Client: I have a 94-residue minibinder designed against protein Thf1 from Parasynechococcus marenigrum. How does it sit on the target?

Target sequence: MAERHTIADSKRAFHQAFPHVIAPLYRRIADELLVELHLLSHQATFQANSLFAVGLKTVFERFTQGYRPMEHPAALLSALCSSNGFDDEQLKQAAQHCLQDAEGHSDDAFQSWLKEQSLSDGAHYSRLMAVGLLALLEASSDESDASSLRQRAVKLSVDLGLPAERVEKDLTVFSSNSERMEQAVELMQETLAADRRKKEKRLAEAAESTAG

Starting binder: SVVGKSADELRDLFKDIFGNQYDEVEEIVEDFVDEYDQLPNDDDTRRAFLKRFFLSLYIYAKYFAADDDVTEEEKEEIEEAADGLKETYDELSQ

Co-folded model of the target and the binder:
Amino acid sequence: MAERHTIADSKRAFHQAFPHVIAPLYRRIADELLVELHLLSHQATFQANSLFAVGLKTVFERFTQGYRPMEHPAALLSALCSSNGFDDEQLKQAAQHCLQDAEGHSDDAFQSWLKEQSLSDGAHYSRLMAVGLLALLEASSDESDASSLRQRAVKLSVDLGLPAERVEKDLTVFSSNSERMEQAVELMQETLAADRRKKEKRLAEAAESTAG
Amino acid sequence: SVVGKSADELRDLFKDIFGNQYDEVEEIVEDFVDEYDQLPNDDDTRRAFLKRFFLSLYIYAKYFAADDDVTEEEKEEIEEAADGLKETYDELSQ
């Protein structure tokens, strides 16, 4: 009898595909996405549509800001996808095309185009779809106010067959966590810059001593 | 010096730094201590790894302390841990 791919199987495949220790700042998002993708892969009514693809791209990029070494994020996303049966290249291409299409629409045309991305009745909702919707609205709009864009995304979710109350909650959490992540990355960069200035000062002082 | 510590001495150091909050970071610490223990016996390599780990854990602690779900007492404990992590990071950077 065929056995289902367990979370333990997903974790094992992930660690084989990405055999690197993940720094603490980025471990939470890696762990969360690993479990989230695992659970979605077992939802019979889940469809990895364009909203999902854009949302995955947006969340991953937002929460891997400042990651070192710079070549690891691509391998990390690939490992998260492949360990759970998702094709990261296909998802990346879908997200890129969808974002490019959104940039080509006016506000009136955006809703008509977006209805083609609607979630069918009974399909499984993922919070990544809500983030994808927000990102597409941002790409198609001149509006830069985050709260206004979030409210517009919640309103549009009804037309797309998404559960508006869950969308509102998920986007509120996403926005709060995004702000904290930006603050964390800024602190990391400030700390590294301060260290560089201290090292430069010591080297300049040493050079003066030997030049005398 | 931190570079000269064994895996067990590093675990004890993190238990001292985090105190009541150690359970929240135990899995993170164990993963990093295991990797550290497998590094080449080379002070520069070990120091570079420890610096990256302590910096990242310091930033994580500051980020975690800003979480709306932590109590005021937990926030103070996490901030004290962050101070200890930053102090260790600064020592490694000298």
């Amino acid at each position: 009898m065929a056995e289902r791919h367990t979370i333990a199987d997903s974790k094992r495949a992930f660690h084989q595909a990405f055999p690197h220790v993940i720094a603490p700042l980025y471990r939470r998002i890696a762990d969360e996405l690993l479990v989230e993708l695992h659970l979605l892969s077992h939802q019979a009514t889940f469809q990895a549509n364009s909203l999902f693809a854009v949302g995955l791209k947006t969340v991953f990029e937002r929460f891997t800001q400042g990651y070192r070494p710079m070549e690891h994020p691509a391998a990390l996303l690939s490992a998260l996808c492949s360990s759970n049966g998702f094709d990261d290249e296909q998802l990346k291409q879908a997200a890129q095309h969808c974002l490019q299409d959104a940039e080509g629409h006016s506000d009136d045309a955006f809703q008509s185009w977006l209805k083609e991305q609607s979630l069918s009745d009974g399909a499984h909702y993922s919070r990544l779809m809500a983030v994808g919707l927000l990102a597409l609205l941002e790409a198609s709009s001149d509006e830069s106010d985050a709260s206004s864009l979030r409210q517009r995304a919640v309103k549009l979710s009804v037309d797309l067959g998404l559960p508006a109350e869950r969308v509102e909650k998920d986007l509120t959490v996403f926005s709060s966590n995004s702000e904290r992540m930006e603050q964390a990355v800024e602190l990391m960069q400030e700390t590294l810059a301060a260290d560089r200035r201290k090292k430069e000062k010591r080297l300049a002082e040493a050079a003066e001593s030997t030049a005398g | 010096s931190v570079v000269g510590k064994s895996a067990d001495e590093l675990r004890d150091l993190f238990k001292d730094i985090f105190g009541n909050q150690y359970d929240e970071v135990e899995e993170i610490v164990e993963d990093f201590v295991d990797e550290y223990d497998q590094l080449p016996n080379d002070d520069d390599t070990r120091r570079a790894f420890l610096k990256r780990f302590f910096l990242s854990l310091y930033i994580y602690a500051k980020y975690f302390a800003a979480d709306d779900d932590v109590t005021e007492e937990e926030k103070e404990e996490i901030e004290e841990a962050a101070d200890g992590l930053k102090e260790t990071y600064d020592e490694l950077s000298q």

Consultant: The structures and binding changes discussed here are all computed predictions, with no laboratory measurement behind them. The binder's third helix supplies most of the interface. Its Phe53, Ser56, Leu57 and Tyr60 gather around target Pro24, while Leu55, Tyr58, Ile59, Lys62 and Tyr63 lie along the target's helical stretch from Arg180 to Leu192. From the second helix, binder Glu27 and Asp31 form salt bridges with target Arg27. From the fourth, Tyr89 hydrogen-bonds to target Asp195.

Client: The first candidate carries Tyr58Arg and Asp67Gly. What happens?

Consultant: Binder Tyr58 rests against target Leu187, and Asp67, in a loop, only grazes target Arg28 and Arg180. The pair is predicted to destabilize the complex, so the starting design remains the parent sequence, the best so far on which each candidate is built. Arg58 hardly reaches target Leu187 and Thr191, and Gly67 has no lasting contact. Losing an aromatic cover for the leucine may be the cost, though glycine could also loosen the loop.

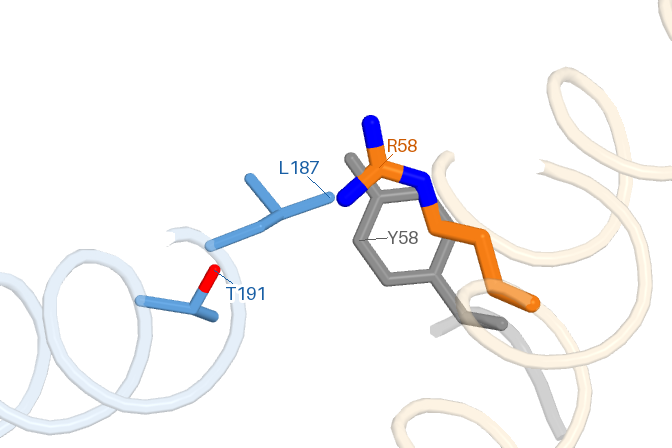
Tyr58Arg beside target Leu187 and Thr191, with the old side chain in gray, the new one in orange and target residues in blue. The close-ups each come from a single predicted structure, whose polar contacts are dashed; the text counts only contacts that most of the models share.

Client: What about Phe53Val with Leu57Lys?

Consultant: Both original side chains lie against target Pro24. This candidate is expected to reduce affinity greatly. Val53 and Lys57 only skim the proline, and binder Glu27 and Ile28 lose their hold on target Arg27. A proline ring suits nonpolar neighbors, so shortening one and charging another probably opens up its enclosure.

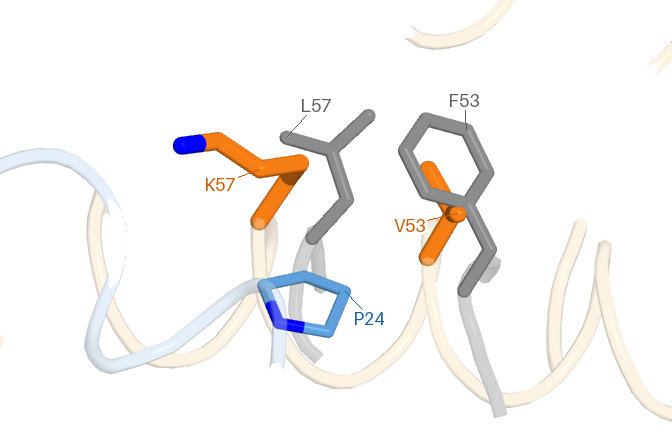
Phe53Val and Leu57Lys around target Pro24.

Client: And Ser56Tyr with Tyr58Glu?

Consultant: Binder Ser56 touches target Pro24 and hydrogen-bonds to the backbone of Leu25, while Tyr58 covers target Leu187. Together the mutations are predicted to destabilize the complex severely. Tyr56 reaches target Ala23, Pro24 and Met188 but lacks the hydrogen bond, and Glu58 finds no steady partner. A bulky ring may fit poorly where serine sat, and a carboxylate offers little to a leucine, but their shares cannot be separated.

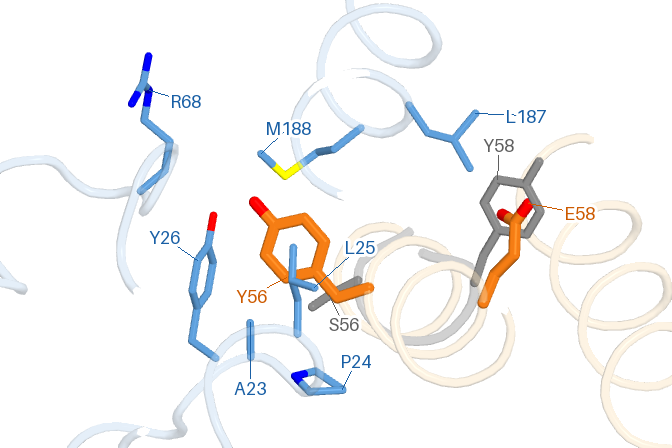
Ser56Tyr and Tyr58Glu among target residues including Ala23, Pro24, Leu25, Leu187 and Met188.

Client: How do Glu27Asp and Glu35Ala fare in the second helix?

Consultant: Binder Glu27 pairs with target Arg27, and Glu35 leans on target Val21. The combination is expected to enhance affinity and becomes the parent sequence. Asp27 forms salt bridges with both target Arg27 and Arg28, despite lying near the target's own Asp31, while Ala35 scarcely meets Val21. Target Arg28 also gains a backbone hydrogen bond with binder Glu24 and contact with Ile28 and Tyr60. The shorter acid plausibly helps draw that arginine into the interface, although neither mutation appears alone.

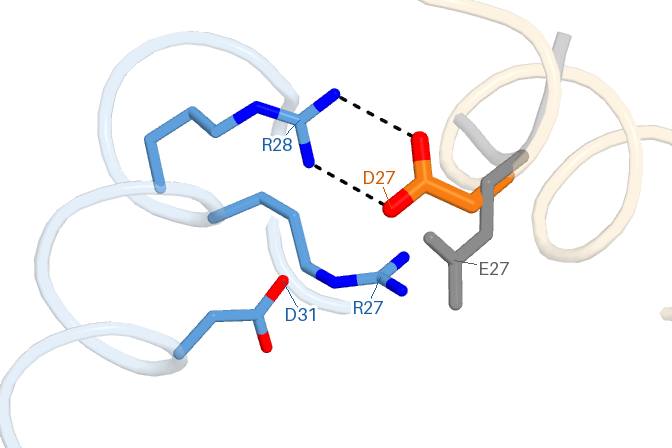
Glu27Asp with target Arg27, Arg28 and Asp31.

Client: What does Phe53Trp do on its own?

Consultant: Binder Phe53 sits against target Pro24, and replacing it with tryptophan is predicted to destabilize the complex. Trp53 spreads across target Val21, Ile22, Ala23 and Pro24, but binder Glu24 and Asp27 lose their links to target Arg28. The larger ring may shift the binder enough to disturb those polar contacts, so broader local contact need not mean a better fit.

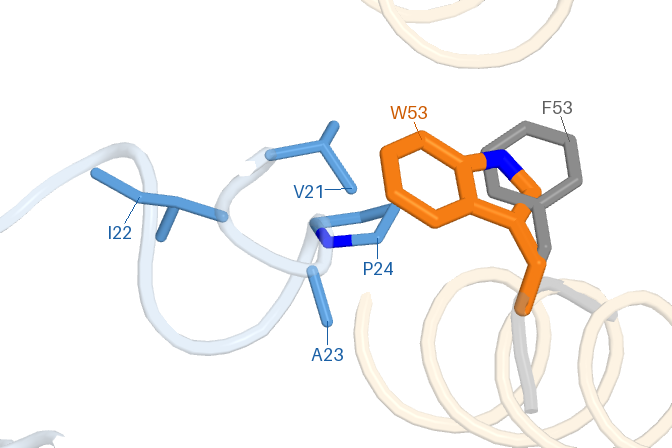
Phe53Trp next to target Val21, Ile22, Ala23 and Pro24.

Client: Suppose the mutations are Tyr63Trp and Ala66Glu.

Consultant: Binder Tyr63 contacts target Arg180, Met181 and Ala184, with a backbone hydrogen bond to Arg180, which Ala66 also touches. These changes are expected to reduce affinity. Trp63 keeps the hydrogen bond but trades Met181 and Ala184 for target Arg28, and Glu66 merely brushes Arg180. Binder Asp27 loses its salt bridges too. Perhaps the indole disturbs Arg28, while the new acid is poorly placed to pair with Arg180.

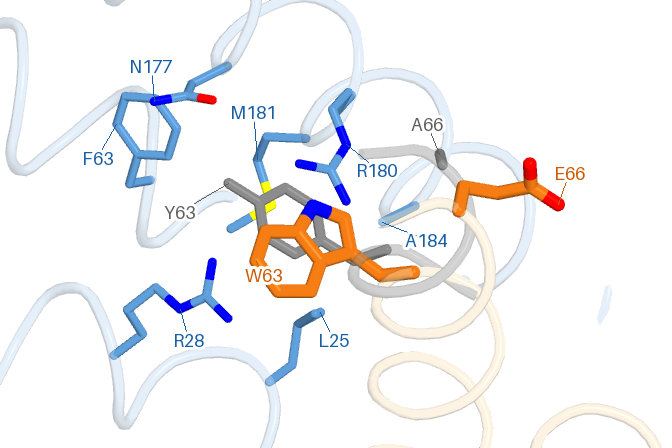
Tyr63Trp and Ala66Glu near target residues including Arg28, Arg180, Met181 and Ala184.

Client: How about Phe32Leu with Leu57Met?

Consultant: In the parent sequence, binder Phe32 lies along target Val21 through Pro24, and Leu57 meets Pro24. Predicted affinity is essentially unchanged, so neither mutation is kept. Leu32 still contacts Val21 and Pro24, and Met57 stays on the proline. Both replacements are sizable and nonpolar, which seems sufficient here.

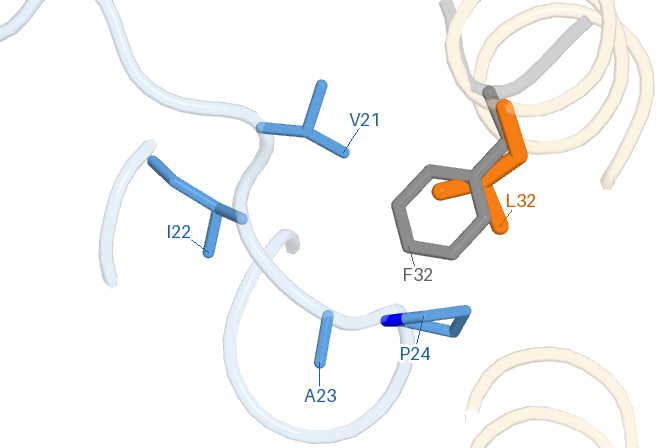
Phe32Leu alongside target Val21, Ile22, Ala23 and Pro24.

Client: And Phe32Val alone?

Consultant: It removes the same ring from target Val21 through Pro24, and it is predicted to destabilize the complex. Val32 makes only glancing contact with Val21 and Pro24. Binder Phe53 takes up contact with that stretch, while Asp27 loses its salt bridges. Since leucine is tolerated, the likely trouble is valine's shorter reach, or its branching near the backbone, which suits a helix less well.

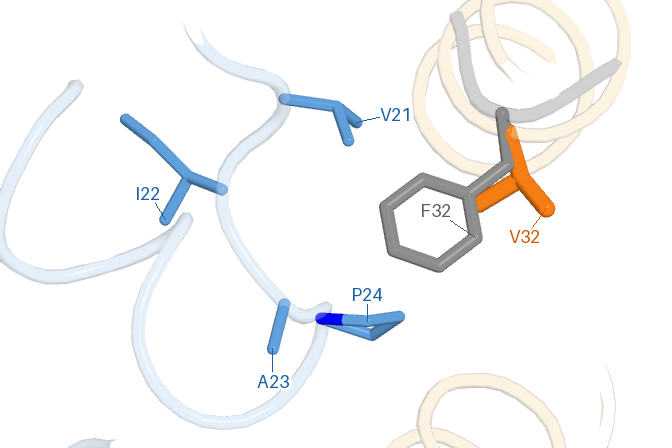
Phe32Val facing target Val21, Ile22, Ala23 and Pro24.

Client: What is the effect of Ile59Val?

Consultant: Binder Ile59 nestles among target Leu25, Ala184, Leu187 and Met188. Valine is expected to enhance affinity slightly, and it joins the parent sequence. Val59 keeps all those neighbors, although binder Phe32 loses contact with target Val21 through Ala23. The contacts do not explain the gain, but a smaller side chain may let the helices settle more comfortably.

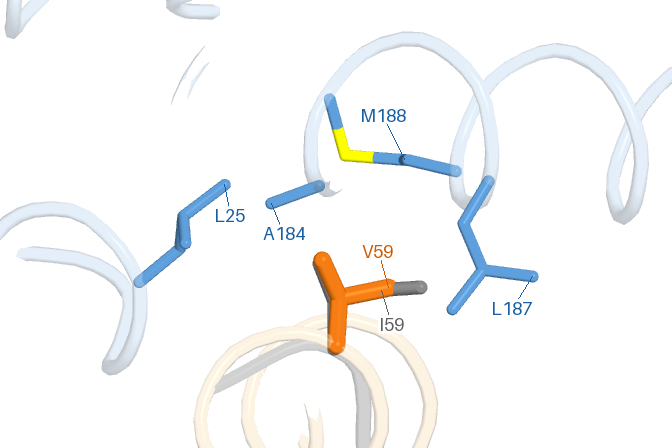
Ile59Val amid target Leu25, Ala184, Leu187 and Met188.

Client: Another candidate combines Leu55Tyr and Tyr89Asn. How does it compare?

Consultant: Binder Leu55 fits against target Met188, Thr191 and Leu192, while Tyr89 touches target Thr191 and hydrogen-bonds to Asp195. The pair is predicted to destabilize the complex substantially. Tyr55 retains leucine's partners and adds a hydrogen bond to the Met188 backbone, but Asn89 falls almost out of reach of Asp195. Binder Ser56 also loses its bond to target Leu25. Extra bulk at 55 and lost reach at 89 could both contribute.

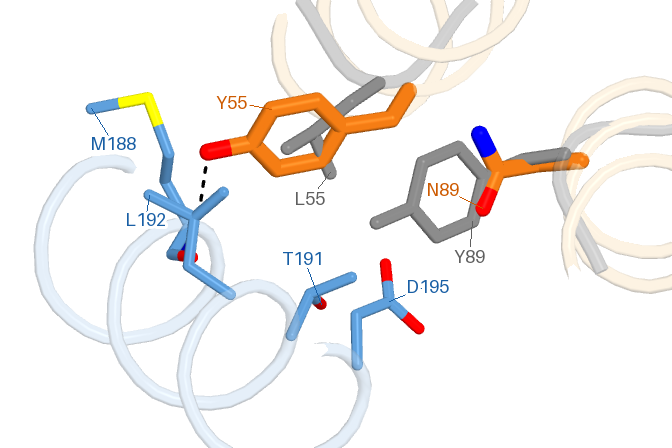
Leu55Tyr and Tyr89Asn with target Met188, Thr191, Leu192 and Asp195.

Client: What if Leu55Tyr comes with Tyr60Gln instead?

Consultant: Binder Leu55 has that same patch around target Met188, and Tyr60 spans target Pro24, Leu25 and Arg28. This combination is expected to reduce affinity sharply. Tyr55 now holds only Met188. Gln60 stays against Pro24 and Leu25 and hydrogen-bonds to the proline's backbone, but it lets go of Arg28, and binder Asp27 loses its salt bridges. Tyrosine at 55 is a suspect common to both candidates, though it is not isolated in either.

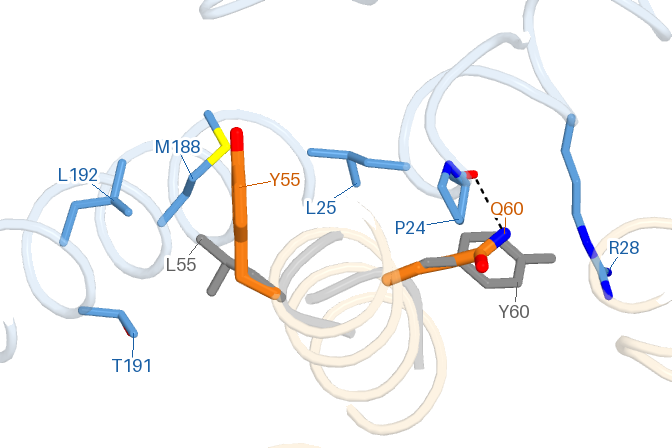
Tyr60Gln and Leu55Tyr with target Pro24, Leu25, Arg28, Met188, Thr191 and Leu192.

Client: What do you make of Tyr63Glu and Ser93Glu?

Consultant: Binder Tyr63 lies over target Arg180, Met181 and Ala184, whereas Ser93 is only marginally in touch with target Asp195 and Arg202. The mutations are predicted to destabilize the complex. Glu63 gains a salt bridge to Arg180 but leaves Met181, Glu93 brings negative charge beside Asp195, and binder Asp27's salt bridges disappear. Those losses and the repulsion probably outweigh the new ion pair.

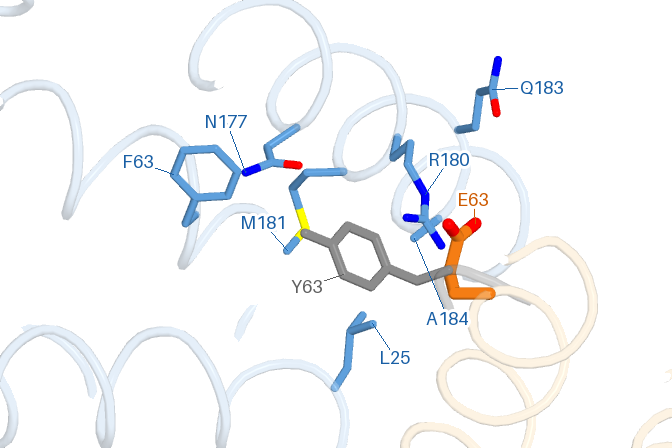
Tyr63Glu among target residues including Arg180, Met181 and Ala184.

Client: And Ala66Ser?

Consultant: Binder Ala66 abuts target Arg180. Serine leaves the predicted stability about the same, and the parent sequence keeps alanine. Ser66 adds a hydrogen bond to Arg180, but binder Asp67 loses its salt bridge to that arginine, so one polar interaction may simply replace another.

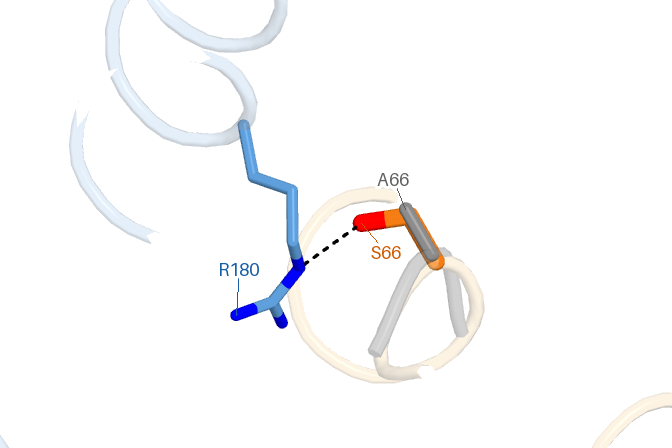
Ala66Ser beside target Arg180.

Client: How does Leu55Ser with Tyr60Asp turn out?

Consultant: Binder Leu55 covers target Met188, Thr191 and Leu192, and Tyr60 meets target Pro24, Leu25 and Arg28. Exchanging them is expected to reduce affinity. Ser55 has only faint contact with Met188 and Leu192. Asp60 keeps tyrosine's neighbors and forms a salt bridge with Arg28, yet binder Asp27 loses its own. Serine likely leaves the nonpolar patch underfilled, and the two acids may compete for the arginine.

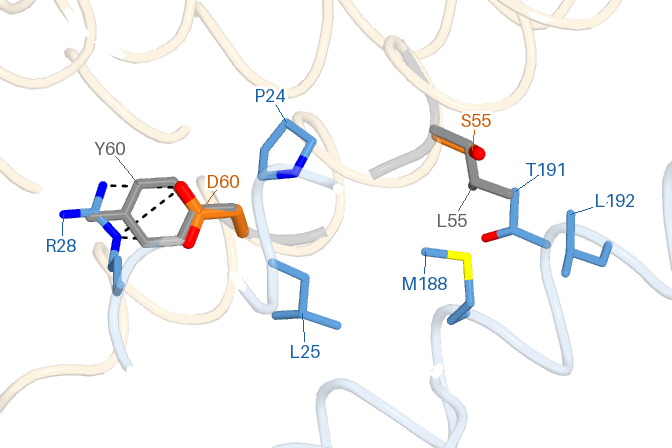
Tyr60Asp and Leu55Ser with target Pro24, Leu25, Arg28, Met188, Thr191 and Leu192.

Client: What about Arg52Glu with Val59Ala?

Consultant: Binder Arg52 has no persistent partner on the target, and Val59 sits among target Leu25, Ala184, Leu187 and Met188. This candidate is predicted to stabilize the complex slightly and becomes the parent sequence. Glu52 forms a salt bridge with target Arg68, while Ala59 retains only Leu25 and Met188. The charge reversal may supply the gain, leaving open whether alanine helps or is merely tolerated.

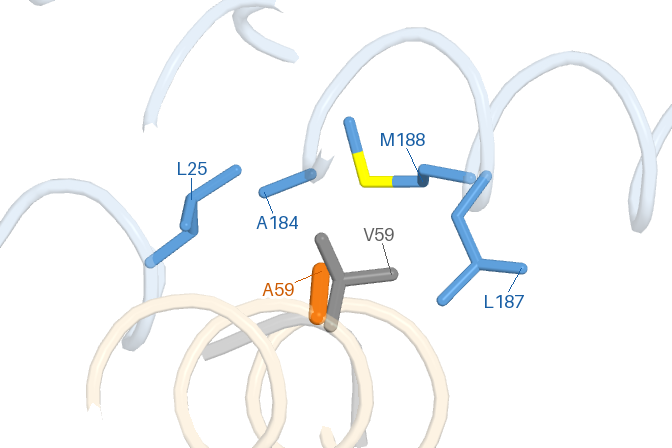
Val59Ala with target Leu25, Ala184, Leu187 and Met188.

Client: Which design is best overall?

Consultant: That one, which differs from the start by Glu27Asp, Glu35Ala, Arg52Glu and Ile59Ala. Together these are expected to enhance affinity greatly over the starting design.

Its sequence is: SVVGKSADELRDLFKDIFGNQYDEVEDIVEDFVDAYDQLPNDDDTRRAFLKEFFLSLYAYAKYFAADDDVTEEEKEEIEEAADGLKETYDELSQ

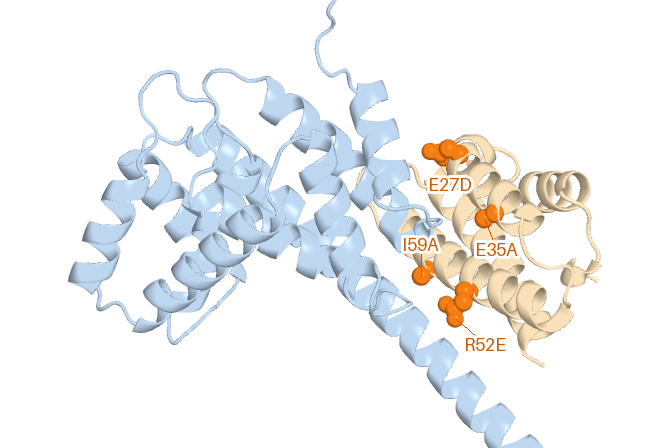
The whole final complex, with the target in pale blue, the binder in pale orange and side chains that differ from the start as orange spheres.

Client: So what does this target want from a binder?

Consultant: The predictions favor a largely nonpolar center bordered by acids that face target arginines. Around target Pro24 and Leu25, that means binder Phe53 and Tyr60, leucine or methionine at 57, and a small hydrogen-bonding serine at 56, with phenylalanine or leucine nearby at 32. Along the target helix from Arg180 to Asp195, they favor binder Leu55, tyrosines at 58, 63 and 89, and a small nonpolar residue at 59. At the edges, binder Asp27 pairs with target Arg27 and Arg28, binder Asp31 with Arg27, Glu52 with Arg68, and Asp67 with Arg180.

They disfavor tryptophan at binder position 53 and valine at 32. With less certainty, because the mutations come in pairs, they also disfavor bulky rings at 55 or 56, charged or small polar replacements for the interface leucines and tyrosines, and another acid beside target Asp195. Above all, avoid buying a new contact at the expense of the network around target Arg27 and Arg28, whose disruption repeatedly accompanies lower predicted affinity.